Substitutions in a three-letter account of a 69-residue minibinder against a HutD family protein

The target is a HutD family protein from Flavobacteriaceae, and the sequence used here may be one domain of it. The binder is a minibinder of 69 residues. Structures and binding outcomes alike are computed predictions in this document; none of them is a laboratory measurement.

Target sequence: MKITKVSKNALNPTIWDGGETFEYFIYPENALYVNRNFLFRISVATITKAPSIFTRFENYQRFLLMLNGDLHVYQNGTEAFYNPNTIFKFDSNDTIQSFSEGADFNFMVHKNAIAHMIQANNTQVLSNSFVFIFAKESMNLSINNHEYHLQPNDLLVINNEQQQEIQINLHAMAIIGYCNKI

Starting design: EELTEEEIKAIRKEARSLRRLDIREYKKYKKLAKRTGDPGQLRKYLKKMAKPVKRYQELTEKTKEESGH

Structure prediction before any mutation:
């Protein structure tokens, strides 16, 4: 089991008209966003102009959580609202217009993989081959009795190729995602 | 089939123009909604911008660039 920390301040964002995007993780390692050849991708976007139009991807599912502010969207013509406590799960090929500004967390996964994203502040027990933990605030946590400290906007990636049991003890609200590498 | 550099330039120029139009129209209708107290102004914006937004999505998909969420 290999655990890696990714900090926002160590990343170079992609700048676009209306915001910027920090790519925290992409798998496989040689995959590129533009090639649509990734199994999954983890990113944080900061949106400074409304409206914005989501980029569509065939064969992907997305989990999105606002890190600040509320999300106001039209999804395939249907109005919806999501606060920072509600994960927006959607088909990446949906037509989505957003009227919100702020930062959002994104977990994009190819539909060949079964993936989950949750918010939790209590003990989690998982055995997936890929697990991540994203800190919304400064926090301590333990993974199999080893202690970790995260700053806001830090991501921990757990590569668990042998699918060993992973016990995560949390002391603050965090975003947790998991899937199996295929 | 690969796009030429000139085709990519033209696509980007049109996409930027549509993006600017979308932002301007949204701000206009949002201001009208606030002034009149009519939340229906956003529905008018959506109807007016349906075709330009669809065109913008088509253009950005051709270049495969990150241009939003």
């Amino acid at each position: 089991m290999k655990i890696t920390k990714v900090s926002k301040n160590a990343l170079n964002p992609t700048i676009w008209d209306g915001g910027e995007t920090f790519e925290y993780f992409i798998y496989p390692e040689n995959a590129l966003y533009v090639n649509r050849n990734f199994l999954f991708r983890i990113s944080v976007a900061t949106i400074t102009k409304a409206p914005s139009i989501f980029t569509r991807f065939e064969n992907y599912q997305r989990f999105l959580l606002m890190l600040n502010g509320d999300l106001h969207v039209y999804q395939n013509g249907t109005e919806a609202f999501y606060n920072p406590n509600t994960i927006f799960k959607f088909d990446s090929n949906d037509t989505i217009q957003s009227f919100s500004e702020g930062a959002d967390f994104n977990f994009m996964v190819h539909k060949n993989a079964i993936a989950h994203m949750i918010q939790a502040n209590n003990t989690q027990v998982l055995s997936n081959s890929f697990v991540f933990i994203f800190a919304k605030e400064s926090m301590n946590l333990s993974i199999n009795n080893h202690e970790y400290h995260l700053q806001p906007n830090d991501l921990l990636v757990i590569n668990n190729e042998q699918q060993q049991e992973i016990q995560i003890n949390l002391h603050a609200m965090a975003i947790i995602g998991y899937c199996n590498k295929i | 089939e690969e796009l030429t550099e000139e085709e990519i330039k033209a696509i980007r120029k049109e996409a930027r123009s549509l993006r600017r139009l979308d932002i301007r129209e949204y701000k206009k209708y949002k201001k009208l909604a606030k002034r009149t107290g009519d939340p229906g102004q956003l529905r008018k914006y959506l109807k007016k911008m349906a075709k330009p937004v669809k065109r913008y999505q088509e253009l950005t998909e051709k270049t495969k660039e990150e241009s939003g969420h």

The site on the target combines a loop, Lys49 to Arg56, with neighbouring strands and a short helical stretch at Tyr33 and Val34. It offers nonpolar surface (Pro51, Ile53, Phe54, Phe99), basic side chains (Arg36, Arg41, Arg56) and acidic ones (Asp17, Asp104). The starting binder meets it with two helices and a C-terminal loop. On helix 1, binder Arg19 hydrogen-bonds to the backbone of target Asp17 and Pro51, and binder Tyr26 rests against target Ala50, Pro51 and Phe99. On helix 2, binder Leu42 and Tyr45 lie against target Phe99, binder Val53, Tyr56 and Gln57 against target Ile53, and binder Glu61 forms a salt bridge with target Arg56. In the loop, binder Glu66 pairs with target Arg41, and binder His69 contacts target Ile47 and Phe54. Each mutant below is compared with the reference, the best design at that point.

The first mutant carries Gln57 to Thr on helix 2 of the binder. It is much less likely to bind, by the model, and the reference stays as it is. Gln57 lies against target Ile53, whereas the model cannot place Thr57 with confidence. Threonine is shorter, so it probably gives up reach across this nonpolar patch.

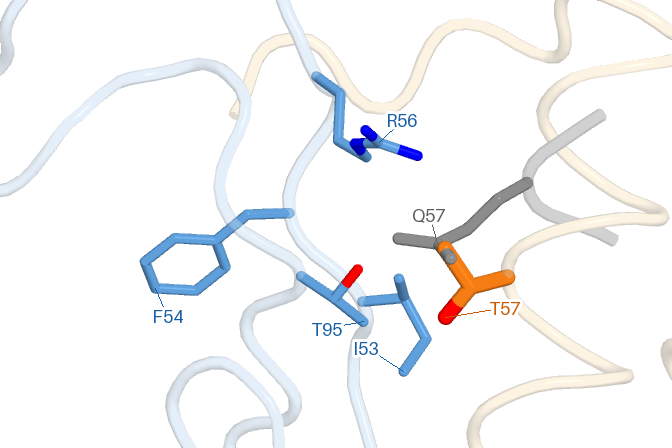
Binder Gln57 to Thr, with the old side chain in gray, the new one in orange and target residues Ile53, Phe54, Arg56 and Thr95 in blue. The close-ups each come from a single predicted structure, whose polar contacts are dashed; the text goes by what most predictions agree on, which may be fewer bonds.

The next mutant changes the binder's last residue, His69 to Gln. Predicted affinity rises plainly, and this mutant becomes the reference. His69 touches target Ile47 and Phe54, hydrogen-bonds to target Ser52 and Asp104, and pairs backbone to backbone with target Thr55. Gln69 keeps the nonpolar contacts and the backbone pairing and adds a second backbone hydrogen bond to Thr55, but loses those to Ser52 and Asp104. Binder Gln57 also gains a hydrogen bond to the backbone of target Phe54. With gains and losses mixed, the contacts only partly account for the improvement.

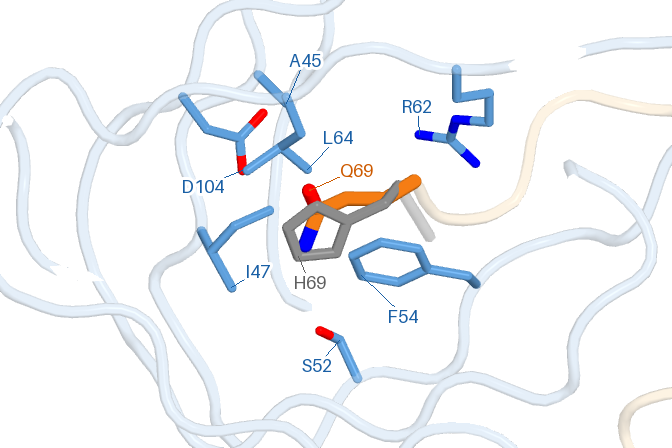
Binder His69 to Gln, with target residues Ala45, Ile47, Ser52, Phe54, Arg62, Leu64 and Asp104.

Two substitutions come together in the following mutant: Arg19 to Asn on helix 1 and Glu61 to Gln on helix 2. The pair is predicted to weaken binding severely, so the reference is unchanged. Arg19 hydrogen-bonds to the backbone of target Asp17 and Pro51, and Glu61 bridges to target Arg56; neither replacement is confidently placed. Both changes remove a charge that faces an opposite charge on the target, which may be the problem, but the pair alone cannot apportion the loss.

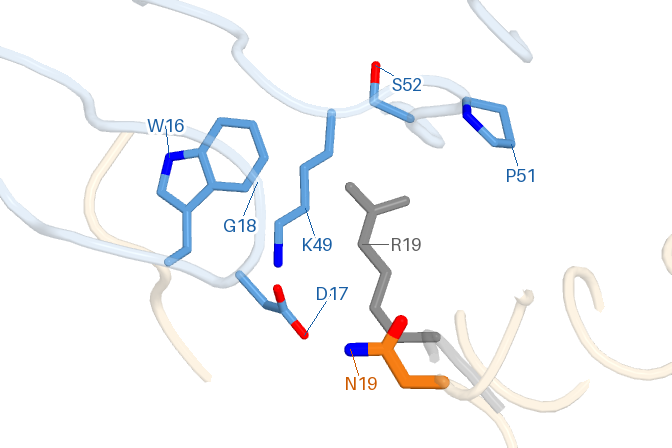
Binder Arg19 to Asn, laid onto the earlier design's pose, with target residues Trp16, Asp17, Gly18, Lys49, Pro51 and Ser52.

In the Tyr45 to His mutant, helix 2 of the binder loses a large aromatic residue. Binding is predicted to weaken, and the reference is retained. Tyr45 lies flat on no polar partner; its contact is target Phe99, and His45 makes only slight contact there and with target Pro51. The smaller, more polar ring probably suits this nonpolar surface less well. New contacts from binder Arg19, to the backbone of target Lys49 and to target Ser52, do not compensate.

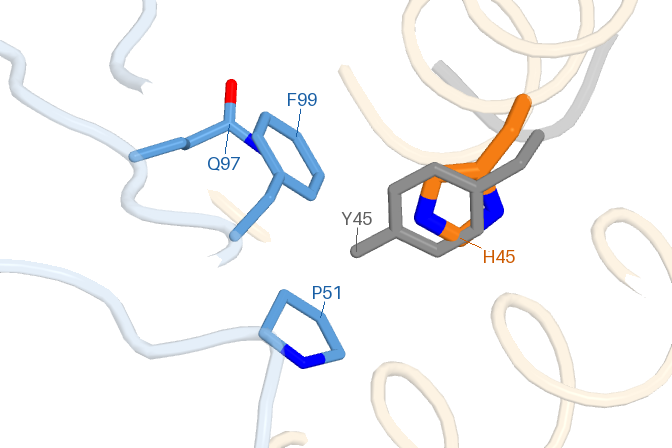
Binder Tyr45 to His, with target residues Pro51, Gln97 and Phe99.

Glu61 to Gln is then made alone. Predicted affinity falls, and the reference again stands. Gln61 still touches target Arg56, but the salt bridge is gone, and its loss is the likely reason. Binder Gln57 now reaches Arg56 and binder Glu66 hydrogen-bonds to target Thr21, without rescuing the mutant. This substitution is therefore harmful by itself, though its fall is smaller than that of the earlier pair with Arg19 to Asn.

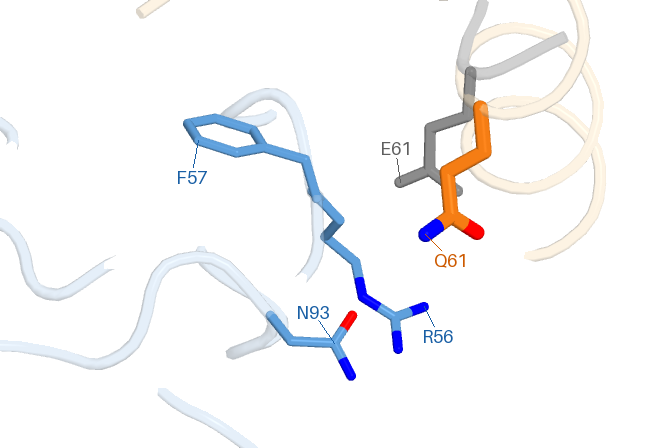
Binder Glu61 to Gln, with target residues Arg56, Phe57 and Asn93.

Lys64 to Glu reverses a charge in the binder's C-terminal loop. The model predicts it to be strongly damaging, and it is not carried forward. Lys64 lies along target Val34 and Arg36, with a backbone hydrogen bond to Arg36; Glu64 holds no steady contact. Nearby, binder Glu66 loses its contacts with target Thr21 and Tyr33, and binder Leu42 its contact with Phe99. An acid might be expected to suit Arg36, so charge at that residue does not explain the result; the loosened loop is the clearer sign.

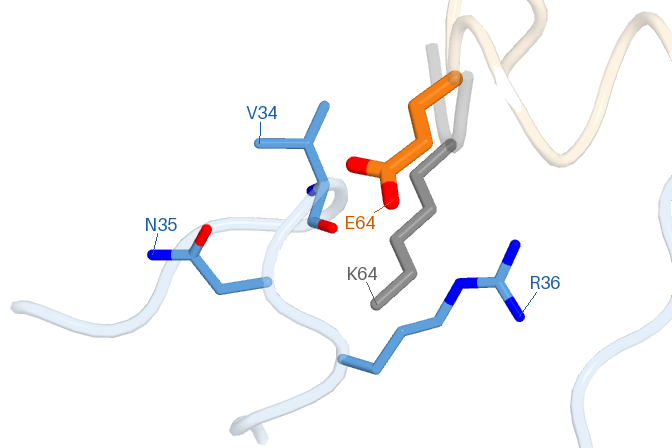
Binder Lys64 to Glu, with target residues Val34, Asn35 and Arg36.

Another double mutant combines Arg19 to Leu on helix 1 with Ser67 to Phe in the loop. It is far less likely to bind, by the model, and the reference does not change. Arg19 contacts target Asp17 and hydrogen-bonds to the backbone of Asp17 and Pro51, while Ser67 only grazes target Trp16. Neither new side chain has a confident placement. Leucine cannot replace arginine's charge or hydrogen bonds, a plausible cost, but the bulky Phe67 may share the blame.

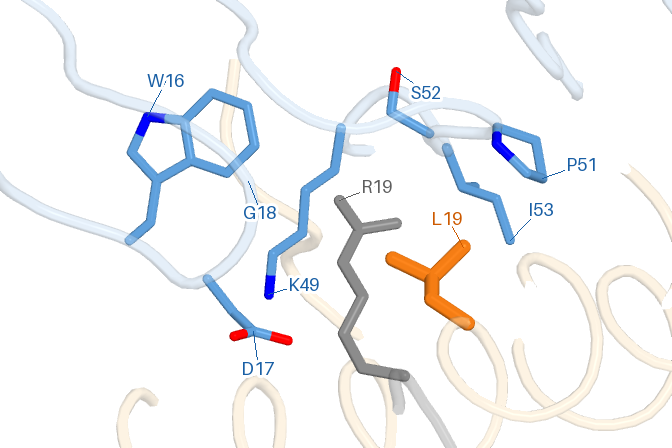
Binder Arg19 to Leu, with target residues Trp16, Asp17, Gly18, Lys49, Pro51, Ser52 and Ile53.

Glu65 to Lys is the next loop substitution. Predicted affinity falls sharply, leaving the reference in place. Glu65 makes only slight contact with target Tyr33 and Val34, and Lys65 is not confidently placed. So small a starting contact does not explain so large a loss.

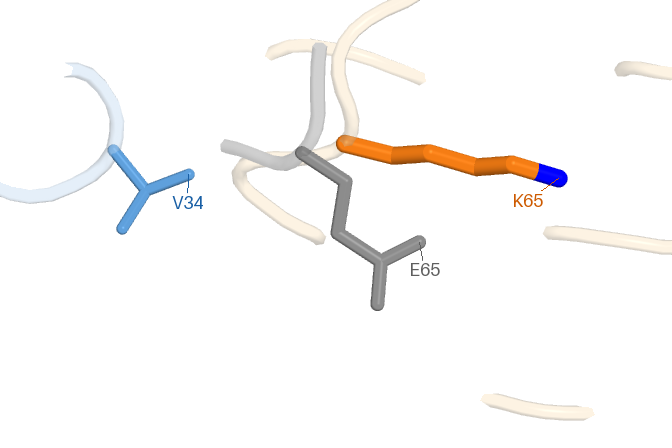
Binder Glu65 to Lys, with target residue Val34.

Leu42 to His on helix 2 and Gln69 to Phe at the C-terminus are tested together. They are predicted to be very damaging, and the reference is kept. Leu42 lies against target Phe99, whereas His42 has no steady contact. Phe69 touches target Ala45, Ile47, Phe54 and Asp104 and gains a backbone hydrogen bond to target Tyr33, but gives up Gln69's backbone hydrogen bonds with Thr55. Either change could be responsible; notably, added contact by the new aromatic ring does not save the pair.

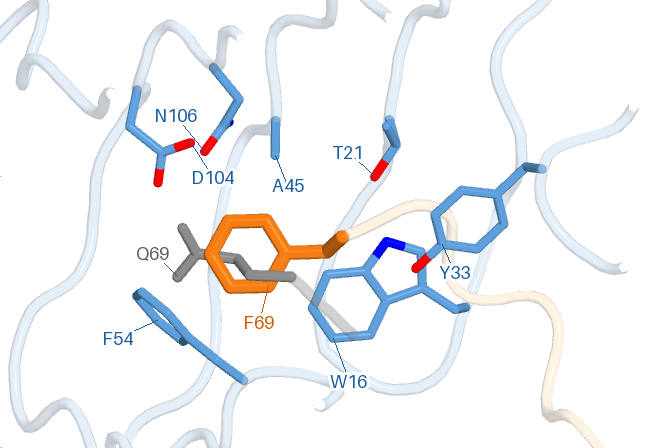
Binder Gln69 to Phe, with target residues Trp16, Thr21, Tyr33, Ala45, Phe54, Asp104 and Asn106.

On helix 1, Asp22 is changed to Gln. The substitution is predicted to be advantageous, and the mutant becomes the reference. Both side chains only graze target Pro51 and Ile53. Removing a negative charge beside these nonpolar residues may help. Binder Arg19 also gains a hydrogen bond to the backbone of target Lys49, while binder Gln69 loses one of its backbone hydrogen bonds to Thr55.

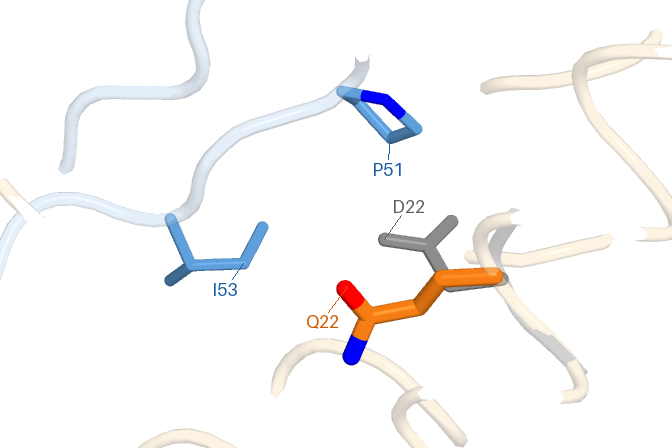
Binder Asp22 to Gln, with target residues Pro51 and Ile53.

Val53 to Ala trims a nonpolar side chain on helix 2. The mutant is less likely to bind, by the model, and is set aside. Val53 rests against target Ile53, but Ala53 hardly reaches it, so lost nonpolar contact is the probable cause. A new hydrogen bond from binder Glu61 to the backbone of target Arg56 does not make up for it.

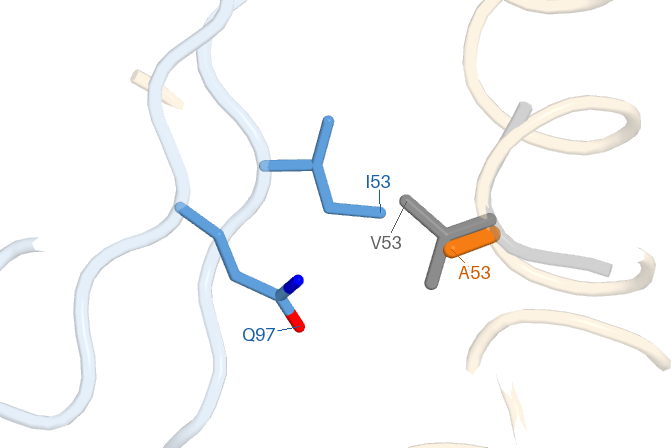
Binder Val53 to Ala, with target residues Ile53 and Gln97.

Lys64 is revisited with a change to Leu. This one is predicted to be tolerated, with no real change in affinity, and the reference remains. Lys64 lies against target Val34; Leu64 does too, and also touches target Arg36 and makes a backbone hydrogen bond to it. The positive charge therefore seems dispensable here.

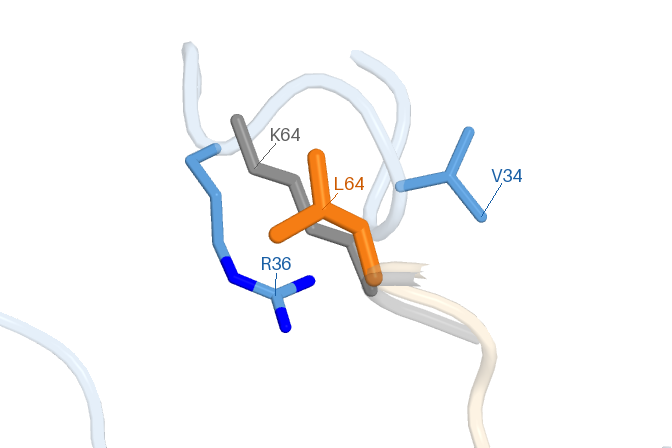
Binder Lys64 to Leu, with target residues Val34 and Arg36.

The next mutant pairs Gln57 to Met with Glu61 to Asp, both on helix 2. Together they are predicted to strengthen binding, and the double mutant becomes the reference. Gln57 touches target Ile53 alone, while Met57 also covers target Arg56 and Thr95. Asp61 retains the salt bridge to Arg56 despite its shorter side chain. A long nonpolar residue plausibly suits Ile53, but the two contributions are not separated. Binder Lys64 loses its contact with target Val34.

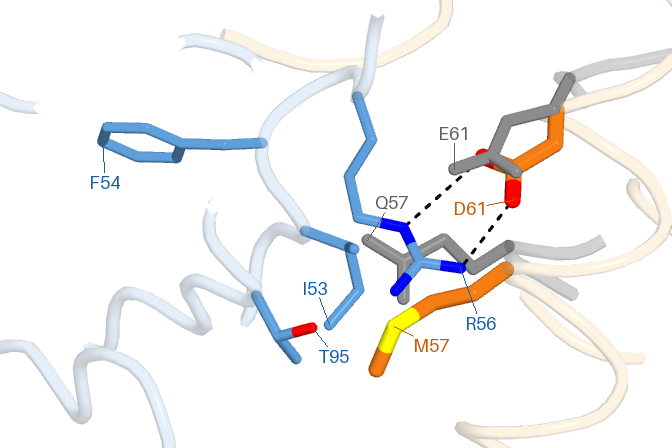
Binder Gln57 to Met and Glu61 to Asp, with target residues Ile53, Phe54, Arg56 and Thr95.

Ser67 to Thr adds a little bulk in the loop. Predicted affinity is essentially unchanged, and the reference stays. Both residues only brush target Trp16 and Thr55, which fits the neutral outcome.

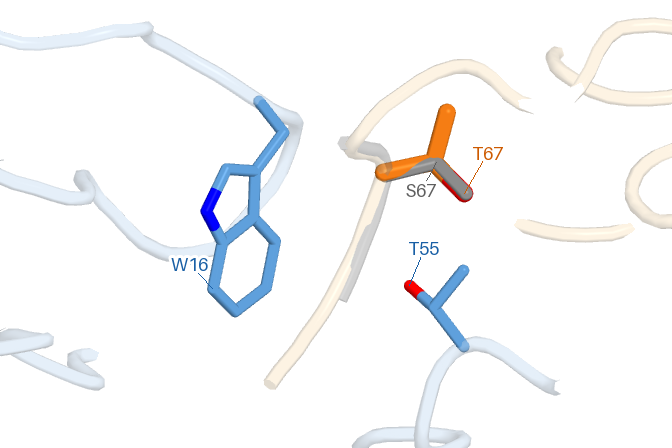
Binder Ser67 to Thr, with target residues Trp16 and Thr55.

Arg19 to Asp on helix 1 is combined with Tyr45 to Phe on helix 2. The pair is predicted to weaken binding greatly, and it is rejected. Arg19 hydrogen-bonds to the backbone of target Asp17, Lys49 and Pro51; Asp19 instead forms a salt bridge with Lys49 but sits near the like charge of Asp17. That repulsion is a likely contributor. Phe45 keeps contact with target Phe99 and adds Pro51, although its own effect remains untested.

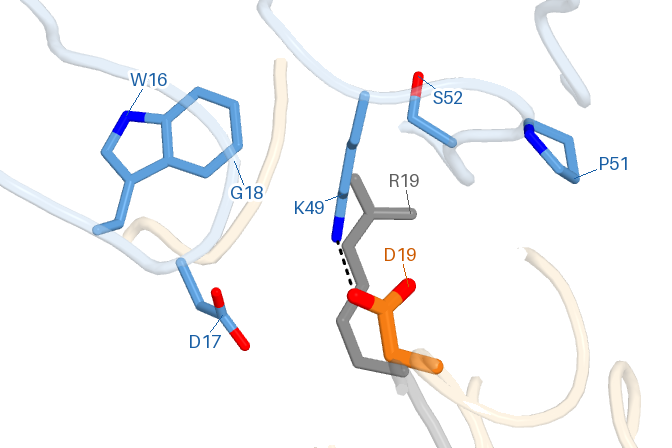
Binder Arg19 to Asp, with target residues Trp16, Asp17, Gly18, Lys49, Pro51 and Ser52.

Finally at position 64, Lys64 is cut back to Ala. The model finds it neutral, and the reference is not replaced. The backbone hydrogen bond to target Arg36 is present before and after, so little of value seems to rest on the side chain.

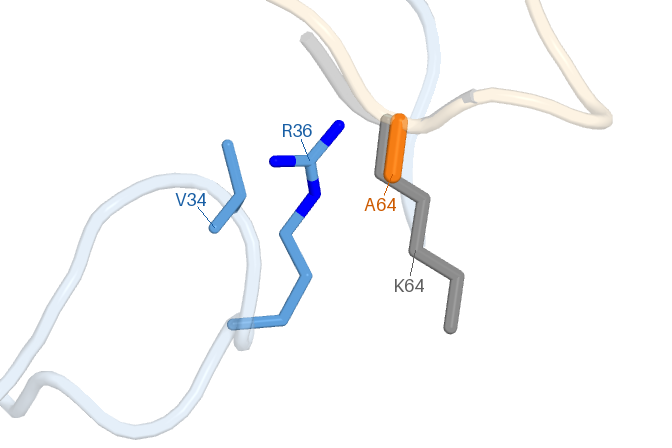
Binder Lys64 to Ala, with target residues Val34 and Arg36.

The best design overall is thus the reference carrying His69 to Gln, Asp22 to Gln, Gln57 to Met and Glu61 to Asp. It is predicted to bind far better than the starting design.

Final design: EELTEEEIKAIRKEARSLRRLQIREYKKYKKLAKRTGDPGQLRKYLKKMAKPVKRYMELTDKTKEESGQ

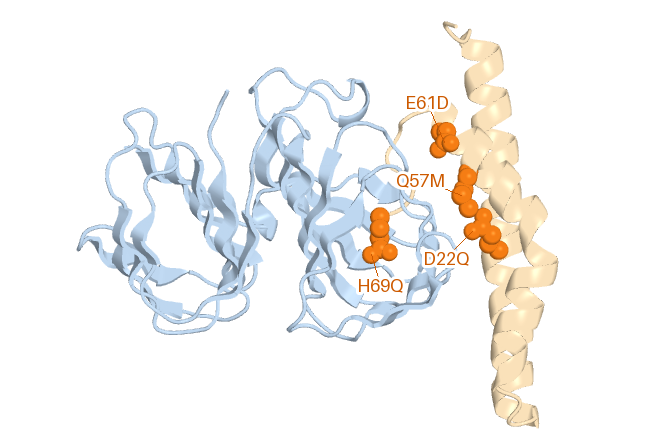
The whole final complex, with the target in pale blue, the binder in pale orange and the side chains that differ from the start as orange spheres.

For this target, the predictions favor a binder that keeps arginine at position 19, facing target Asp17 and the backbone of the Lys49 to Pro51 loop. Every replacement there coincides with a large loss, though always alongside a second substitution. Around target Ile53, they favor nonpolar side chains: valine over alanine at 53, and probably a long residue such as methionine at 57, where threonine fares badly. Position 61 needs an acid to pair with target Arg56; glutamine is worse, and aspartate is acceptable at least beside Met57. Target Phe99 favors tyrosine over histidine at 45, and leucine at 42 is the safer choice, since histidine there was tried only in a failing pair. At position 22, an uncharged glutamine is preferred to aspartate. In the loop, glutamine is preferred to histidine at 69, and phenylalanine there is doubtful. Position 64 accepts lysine, leucine or alanine but not glutamate, while position 65 should not become lysine, for reasons the contacts leave open. Position 67 accepts serine or threonine, and a bulky aromatic is a risk not yet tested alone.